Researcher: A phenylalanine, the second of an adjacent pair on a helix, marks the site on our target, a PTS EIIB type-3 domain-containing protein from Melissococcus plutonius.

The target sequence: MTTIYIYPKANVGLRGVAIGLDHKGLSLQKFSTTLKNKLENYIHSSCRKDIYVDVCDGSQSPEELLEKEEALVLISPYLKKEVKEKLPQIVLLTEDEFFSVSLDRIYRLIDNL

The starting 71-residue minibinder: SEAARLLAELVRYAGTPEGEEAFRRAQELIRNATPEEKAAYRRQMYAVARENMQNEIVGSHLYDLFQIANQ

The predicted pose of the binder on its target:
């Protein structure tokens, strides 16, 4: 079993900032929901029952997630400075991938899980 | 260009009625654009995103504008 983690924060390392704001329509929610839906649709259409998609709440680093389980971590390109190690399971998304313009590379990574 | 001006206003006035008006006008501009114009607008929007995705309002608006430009 493999979990694909979407690591969505657009801010540098901040989680839960702006608790008093209505999060409806915020870029983090739009990115996370859109990407999760597209990945789940691809996984389902590929008949893969061994792969799950989850959105990180930012409480754990990408490296910490990989220590706990078999995972692939998809990181927003706007969080590039938060990547401390170069590991094949830590994937920095392109801007095109963040805005869901093209996900072919990510689908190929899923195929090889 | 009009797209560049509207994006600058969207950023400068984020969270105000003026920023929301710039966003509304940008949506209409892109919705009525040719495929070639949409490609140009996407390039302009990437440049804005590189400097401004940390602002949740701007980021949310850019996400919506990209979806229109990708149609």
């Amino acid at each position: 079993m493999t979990t694909i983690y979407i690591y969505p924060k657009a801010n540098v390392g901040l989680r839960g900032v702006a608790i008093g704001l209505d999060h409806k329509g915020l870029s983090l929610q739009k990115f996370s929901t859109t990407l999760k839906n597209k990945l789940e649709n691809y996984i389902h259409s590929s008949c893969r029952k061994d792969i799950y998609v989850d959105v990180c709440d930012g409480s754990q680093s990408p490296e910490e997630l990989l220590e706990k389980e078999e995972a692939l971590v998809l990181i927003s390109p706007y969080l590039k400075k938060e990547v401390k190690e170069k590991l094949p399971q830590i994937v920095l998304l392109t801007e095109d991938e963040f805005f869901s313009v093209s996900l072919d590379r990510i689908y190929r990574l899923i195929d090889n899980l | 260009s009009e797209a560049a001006r509207l994006l600058a206003e969207l950023v400068r006035y984020a969270g105000t009625p003026e920023g929301e008006e710039a966003f509304r006008r940008a949506q209409e501009l892109i919705r009525n654009a040719t495929p070639e114009e949409k490609a140009a607008y996407r390039r302009q929007m990437y440049a804005v995103a590189r400097e401004n995705m940390q602002n949740e309002i701007v980021g949310s608006h850019l996400y919506d504008l990209f979806q229109i430009a990708n149609q």

How do they meet?

Modeller: Every structure and outcome here is computed, not measured. Binder helices 3 and 4 lie around that phenylalanine, target F99. Helix 3 faces the target's acidic E95 and D96, while helix 4 runs past target G25 to K30.

Researcher: The first step is Y to R at position 46, in helix 3. Does the variant retain less affinity than the starting design?

Modeller: No, it is predicted to hold more, and becomes the running best. The tyrosine touched target E95 and F99 and hydrogen-bonded to D96. Arginine gives up F99 but forms a salt bridge with D96, plausibly suiting this acidic patch.

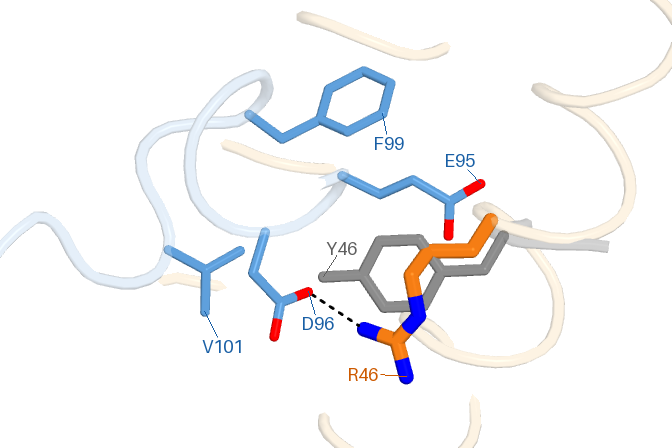
Y to R at position 46 beside target E95, D96 and F99, with the old side chain gray, the new one orange and target residues blue. These views use one predicted model apiece and draw its polar contacts as dashes; the text goes by what most predictions agree on, which may be fewer bonds.

Researcher: Next come R to K at position 50, L to F at position 62 and Q to V at position 67. Does this outperform the running best?

Modeller: It is predicted to underperform badly, with no reliable placement. Binder R50 had a salt bridge to target E95, L62 grazed F99, and Q67 hydrogen-bonded to F99's backbone. Valine's side chain cannot make that bond, but no single edit can be blamed.

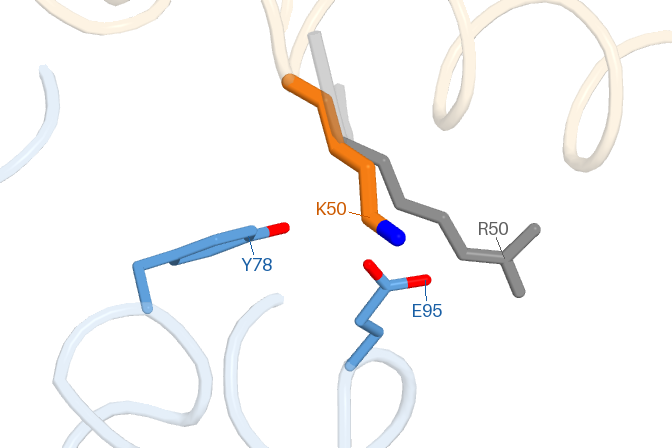
R to K at position 50, near target Y78 and E95.

Researcher: Is G to H at position 59, in helix 4, beneficial?

Modeller: No, it is predicted to be detrimental. Glycine only brushed target S27. Histidine reaches target Y78, but binder M53 loses target F98 and F99, so the added bulk may disturb neighbouring packing.

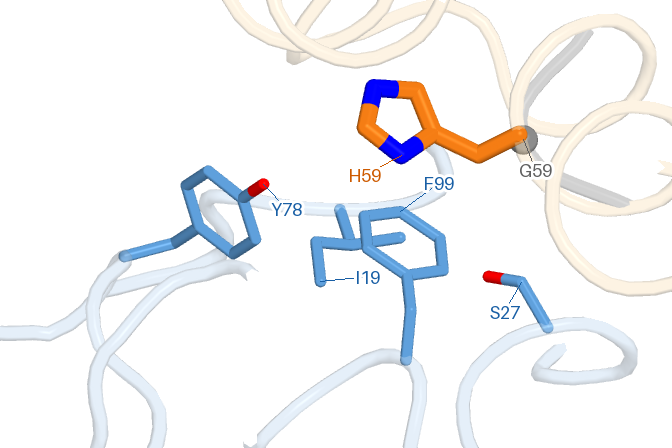
G to H at position 59, near target S27, Y78 and F99.

Researcher: With Y to D at position 63, does the binder retain less affinity?

Modeller: Yes, far less is predicted, and no dependable complex emerges. This helix 4 tyrosine rested against target K30, F31, T34, F98 and F99. A short, charged side chain is presumably a poor filler for that largely aromatic surface.

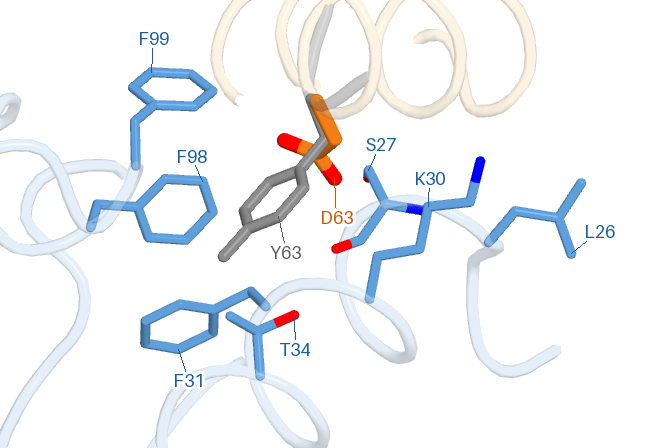
Y to D at position 63, laid onto the earlier pose, with target K30, F31, T34, F98 and F99.

Researcher: Does E to D at position 56, early in helix 4, outperform the running best?

Modeller: It does in the prediction, and is carried forward. Glutamate just touched target G25. Aspartate nestles against target K24, G25 and L26, hydrogen-bonding to S27 and to the backbone of L26 and S27. The shorter reach seems to place its carboxylate better.

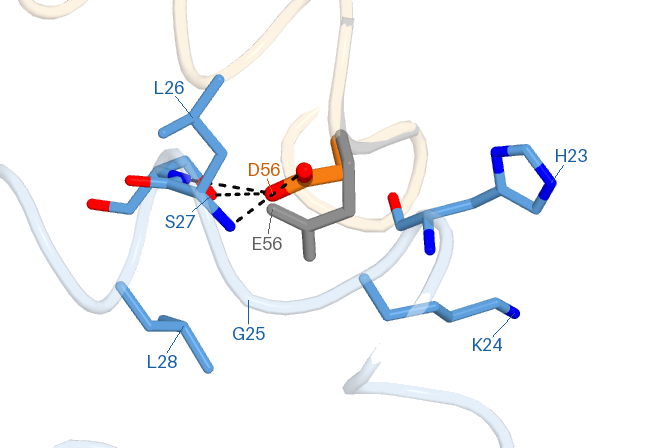
E to D at position 56, beside target K24, G25, L26 and S27.

Researcher: Can R to Y at position 46 be regarded as beneficial now?

Modeller: No, the modelled effect is detrimental. Tyrosine regains target F99 but trades the D96 salt bridge for a hydrogen bond, and helix 4 loses some packing. Arginine stays.

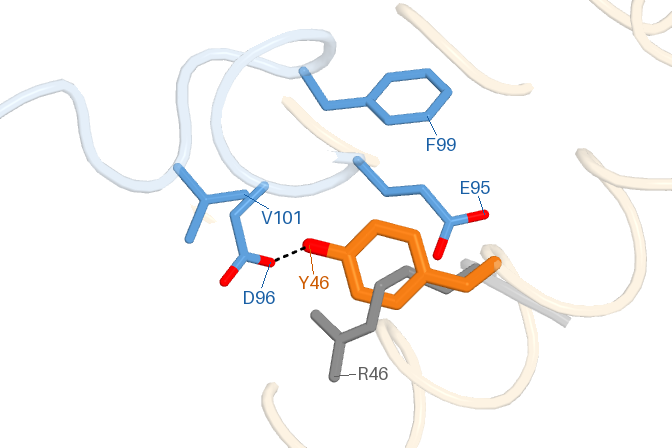
R to Y at position 46, near target E95, D96 and F99.

Researcher: Does D to A at position 56 leave less affinity?

Modeller: Yes, much less is expected, and the binder has no trustworthy pose. Alanine lacks the carboxylate for bonding to target L26 and S27, suggesting that those bonds anchor this end of the helix.

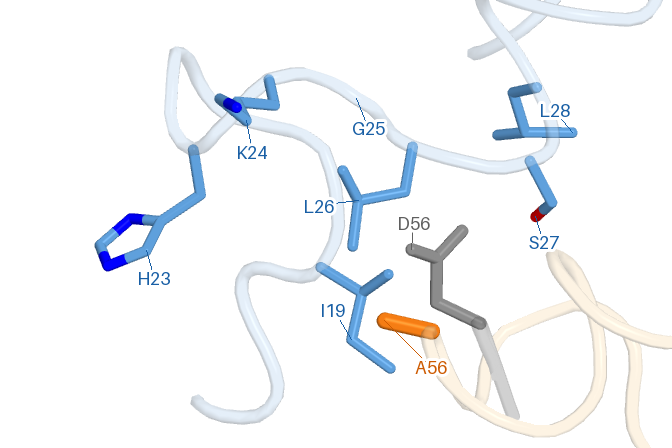
D to A at position 56, beside target K24, G25, L26 and S27.

Researcher: Would you say S to D at position 60, in helix 4, outperforms the running best?

Modeller: Yes, it is predicted to, and takes its place. Serine touched target L26 and S27 and hydrogen-bonded to K30. Aspartate lies against target L28 and K30 and bonds to the backbone of Q29 and K30, whose exposed amides probably welcome a carboxylate. Binder D56 also gains a salt bridge with target K9.

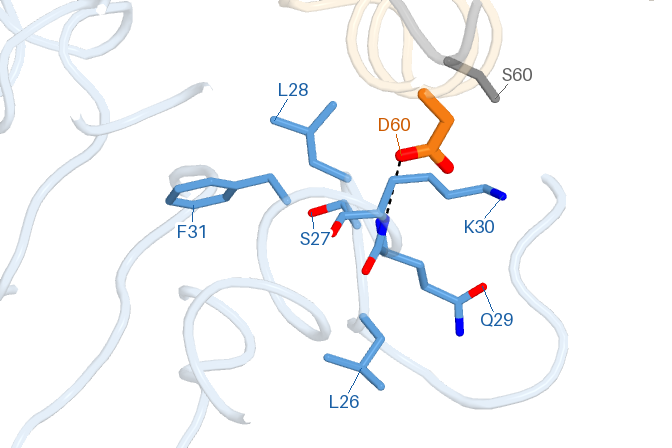
S to D at position 60, near target L28, Q29 and K30.

Researcher: Is A to Y at position 49, in helix 3, beneficial?

Modeller: No, it is computed to be detrimental. Alanine touched target Y78 alone. Tyrosine adds target F98, F99 and a hydrogen bond to S27, but the binder shifts and its M53 loses target L28 and F98. Accommodating the ring may cost more than it returns here.

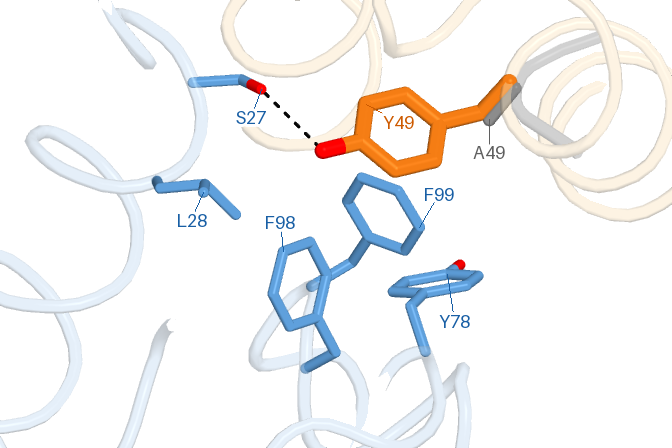
A to Y at position 49, with the old binder laid onto the new pose, among target S27, Y78, F98 and F99.

Researcher: Take A to G at position 49, Y to H at position 63 and Q to L at position 67. Is less affinity retained?

Modeller: Yes, far less is predicted, with no convincing arrangement. The edits remove the methyl touching target Y78, shrink the ring against F31 and F99, and remove the amide bonded to F99's backbone. Their effects cannot be separated.

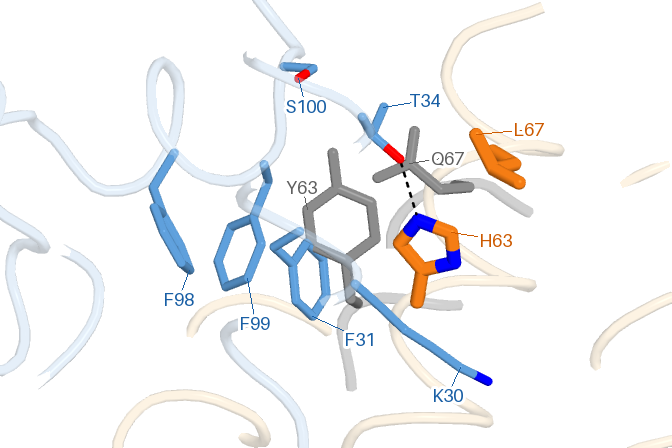
Y to H at position 63 and Q to L at position 67, near target F31, F98 and F99.

Researcher: What about R to Y at position 46, A to Y at position 49 and F to I at position 66? Does that outperform the running best?

Modeller: It is predicted to, and all three edits carry forward. The binder shifts. Its Y46 swaps the target D96 salt bridge for a hydrogen bond and touches F99, while its Y49 reaches beyond Y78 to S27, F98 and F99. In helix 4, I66 touches target F99, as phenylalanine did. Each tyrosine lost on its own, so perhaps the smaller isoleucine makes room for them, though no variant isolates it.

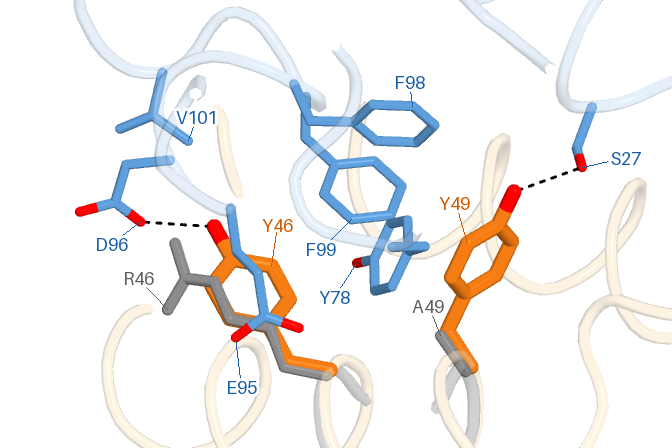
A to Y at position 49 and R to Y at position 46, with the old binder laid onto the new pose, near target Y78, D96 and F99.

Researcher: Is D to N at position 64, in helix 4, beneficial?

Modeller: No, it is predicted to be detrimental. Aspartate formed a salt bridge with target K30, whereas asparagine holds no lasting contact. Their shapes are similar, so charge is the likely difference.

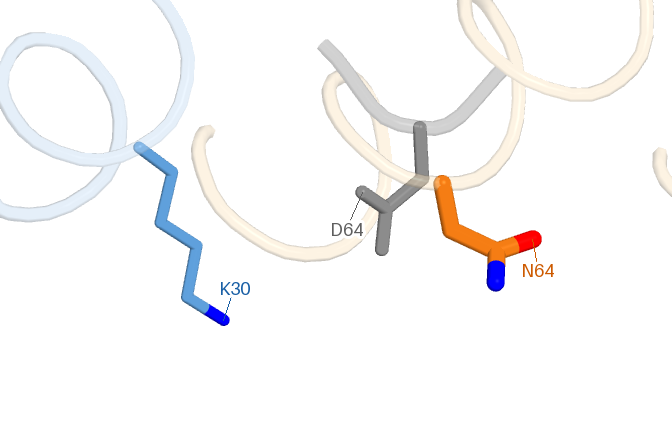
D to N at position 64, beside target K30.

Researcher: Does I to L at position 66 retain less affinity?

Modeller: Yes, less is predicted. Leucine keeps target F99 and adds F31, while binder Y49 exchanges target F98 for L28 and F31. Side-chain shape may matter, but the contacts give no clear explanation.

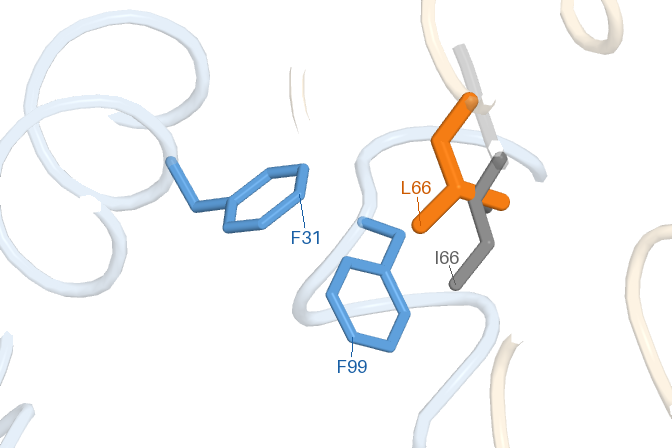
I to L at position 66, near target F31 and F99.

Researcher: Do Y to D at position 63, Q to N at position 67 and N to S at position 70 together outperform the running best?

Modeller: No, they underperform greatly in the prediction. The binder moves, and its D63 leaves target F99 for a salt bridge with K24 and a hydrogen bond to S27. The shorter side chains at binder positions 67 and 70 both lose hydrogen bonds to the target F99 backbone. The new bonds seem poor compensation.

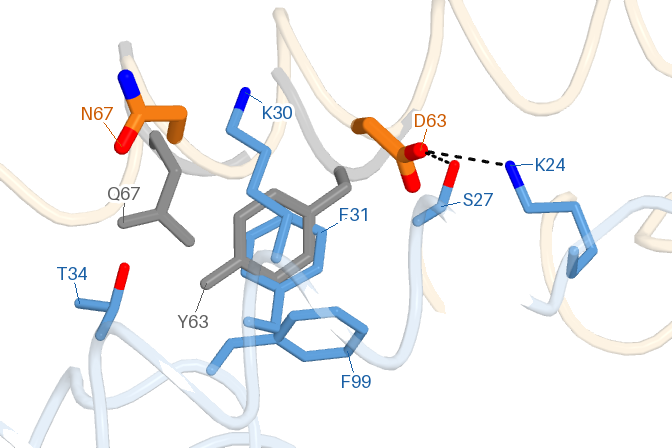
Y to D at position 63 and Q to N at position 67, with target K24, S27, F31 and F99.

Researcher: Can R to Y at position 50, in helix 3, be considered beneficial?

Modeller: No, it is predicted to be strongly detrimental. Both side chains touch target Y78, but tyrosine loses the salt bridge to E95, which likely secures this helix.

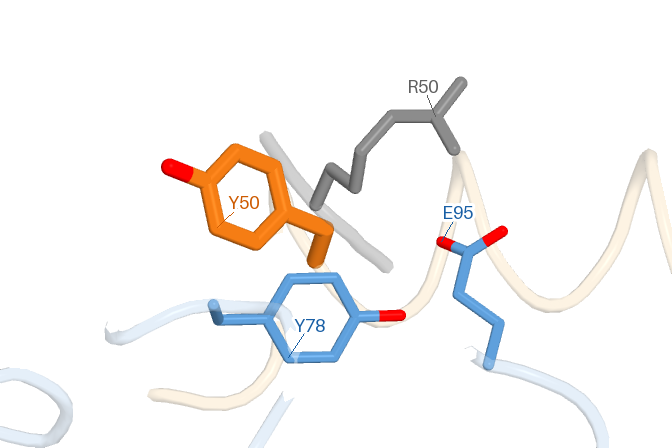
R to Y at position 50, near target Y78 and E95.

Researcher: With M to A at position 53, D to P at position 60 and Y to E at position 63, does the binder retain less affinity?

Modeller: Yes, far less is expected, and the pose changes. Alanine, in the binder's connecting loop, loses target Y78. Proline loses the salt bridge to target K30 and may distort helix 4. Glutamate bonds to target S27 but abandons F99. Any of these could contribute.

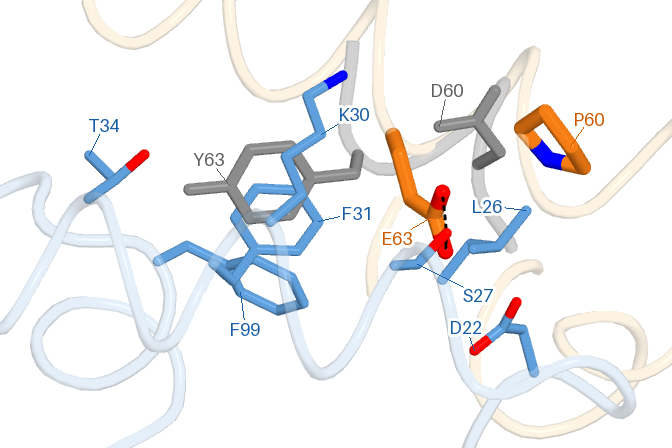
Y to E at position 63 and D to P at position 60, near target S27, K30, F31 and F99.

Researcher: Which design is best overall?

Modeller: The one carrying Y49, D56, D60 and I66, with the original Y46 restored. It is predicted to bind far better than the start, with a confident interface.

Its sequence: SEAARLLAELVRYAGTPEGEEAFRRAQELIRNATPEEKAAYRRQMYAVYRENMQNDIVGDHLYDLIQIANQ

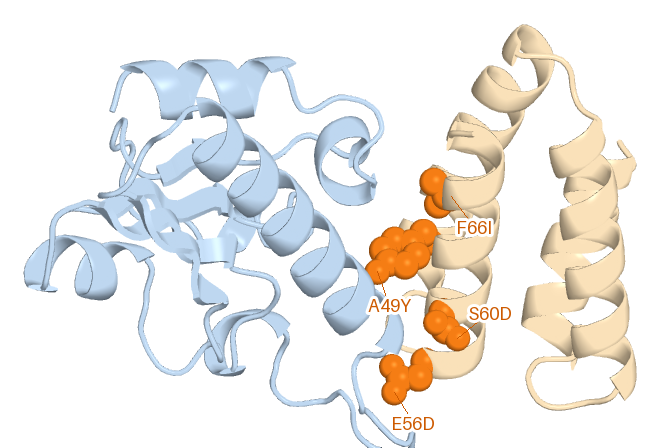
The final complex, with the target pale blue, the binder pale orange and side chains that differ from the start as orange spheres.

Researcher: What does this target want from a binder?

Modeller: The predictions favor hydrophobic packing around target F99, ringed by matched polar groups. Binder Y63 is central, joined by Y46, Y49 and I66, which succeed as a set. They favor a short aspartate at binder position 56 for the target's K24 to S27 stretch, aspartates at 60 and 64 for target K30, and arginine at 50 for target E95. Binder Q67 and N70 bond to the target F99 backbone, though neither is changed alone.

The predictions argue against an acid at binder position 63, histidine at 59, leucine at 66, and removing the charge at 50, 56 or 64. They also caution that extra contacts need not help when a larger side chain displaces its neighbours.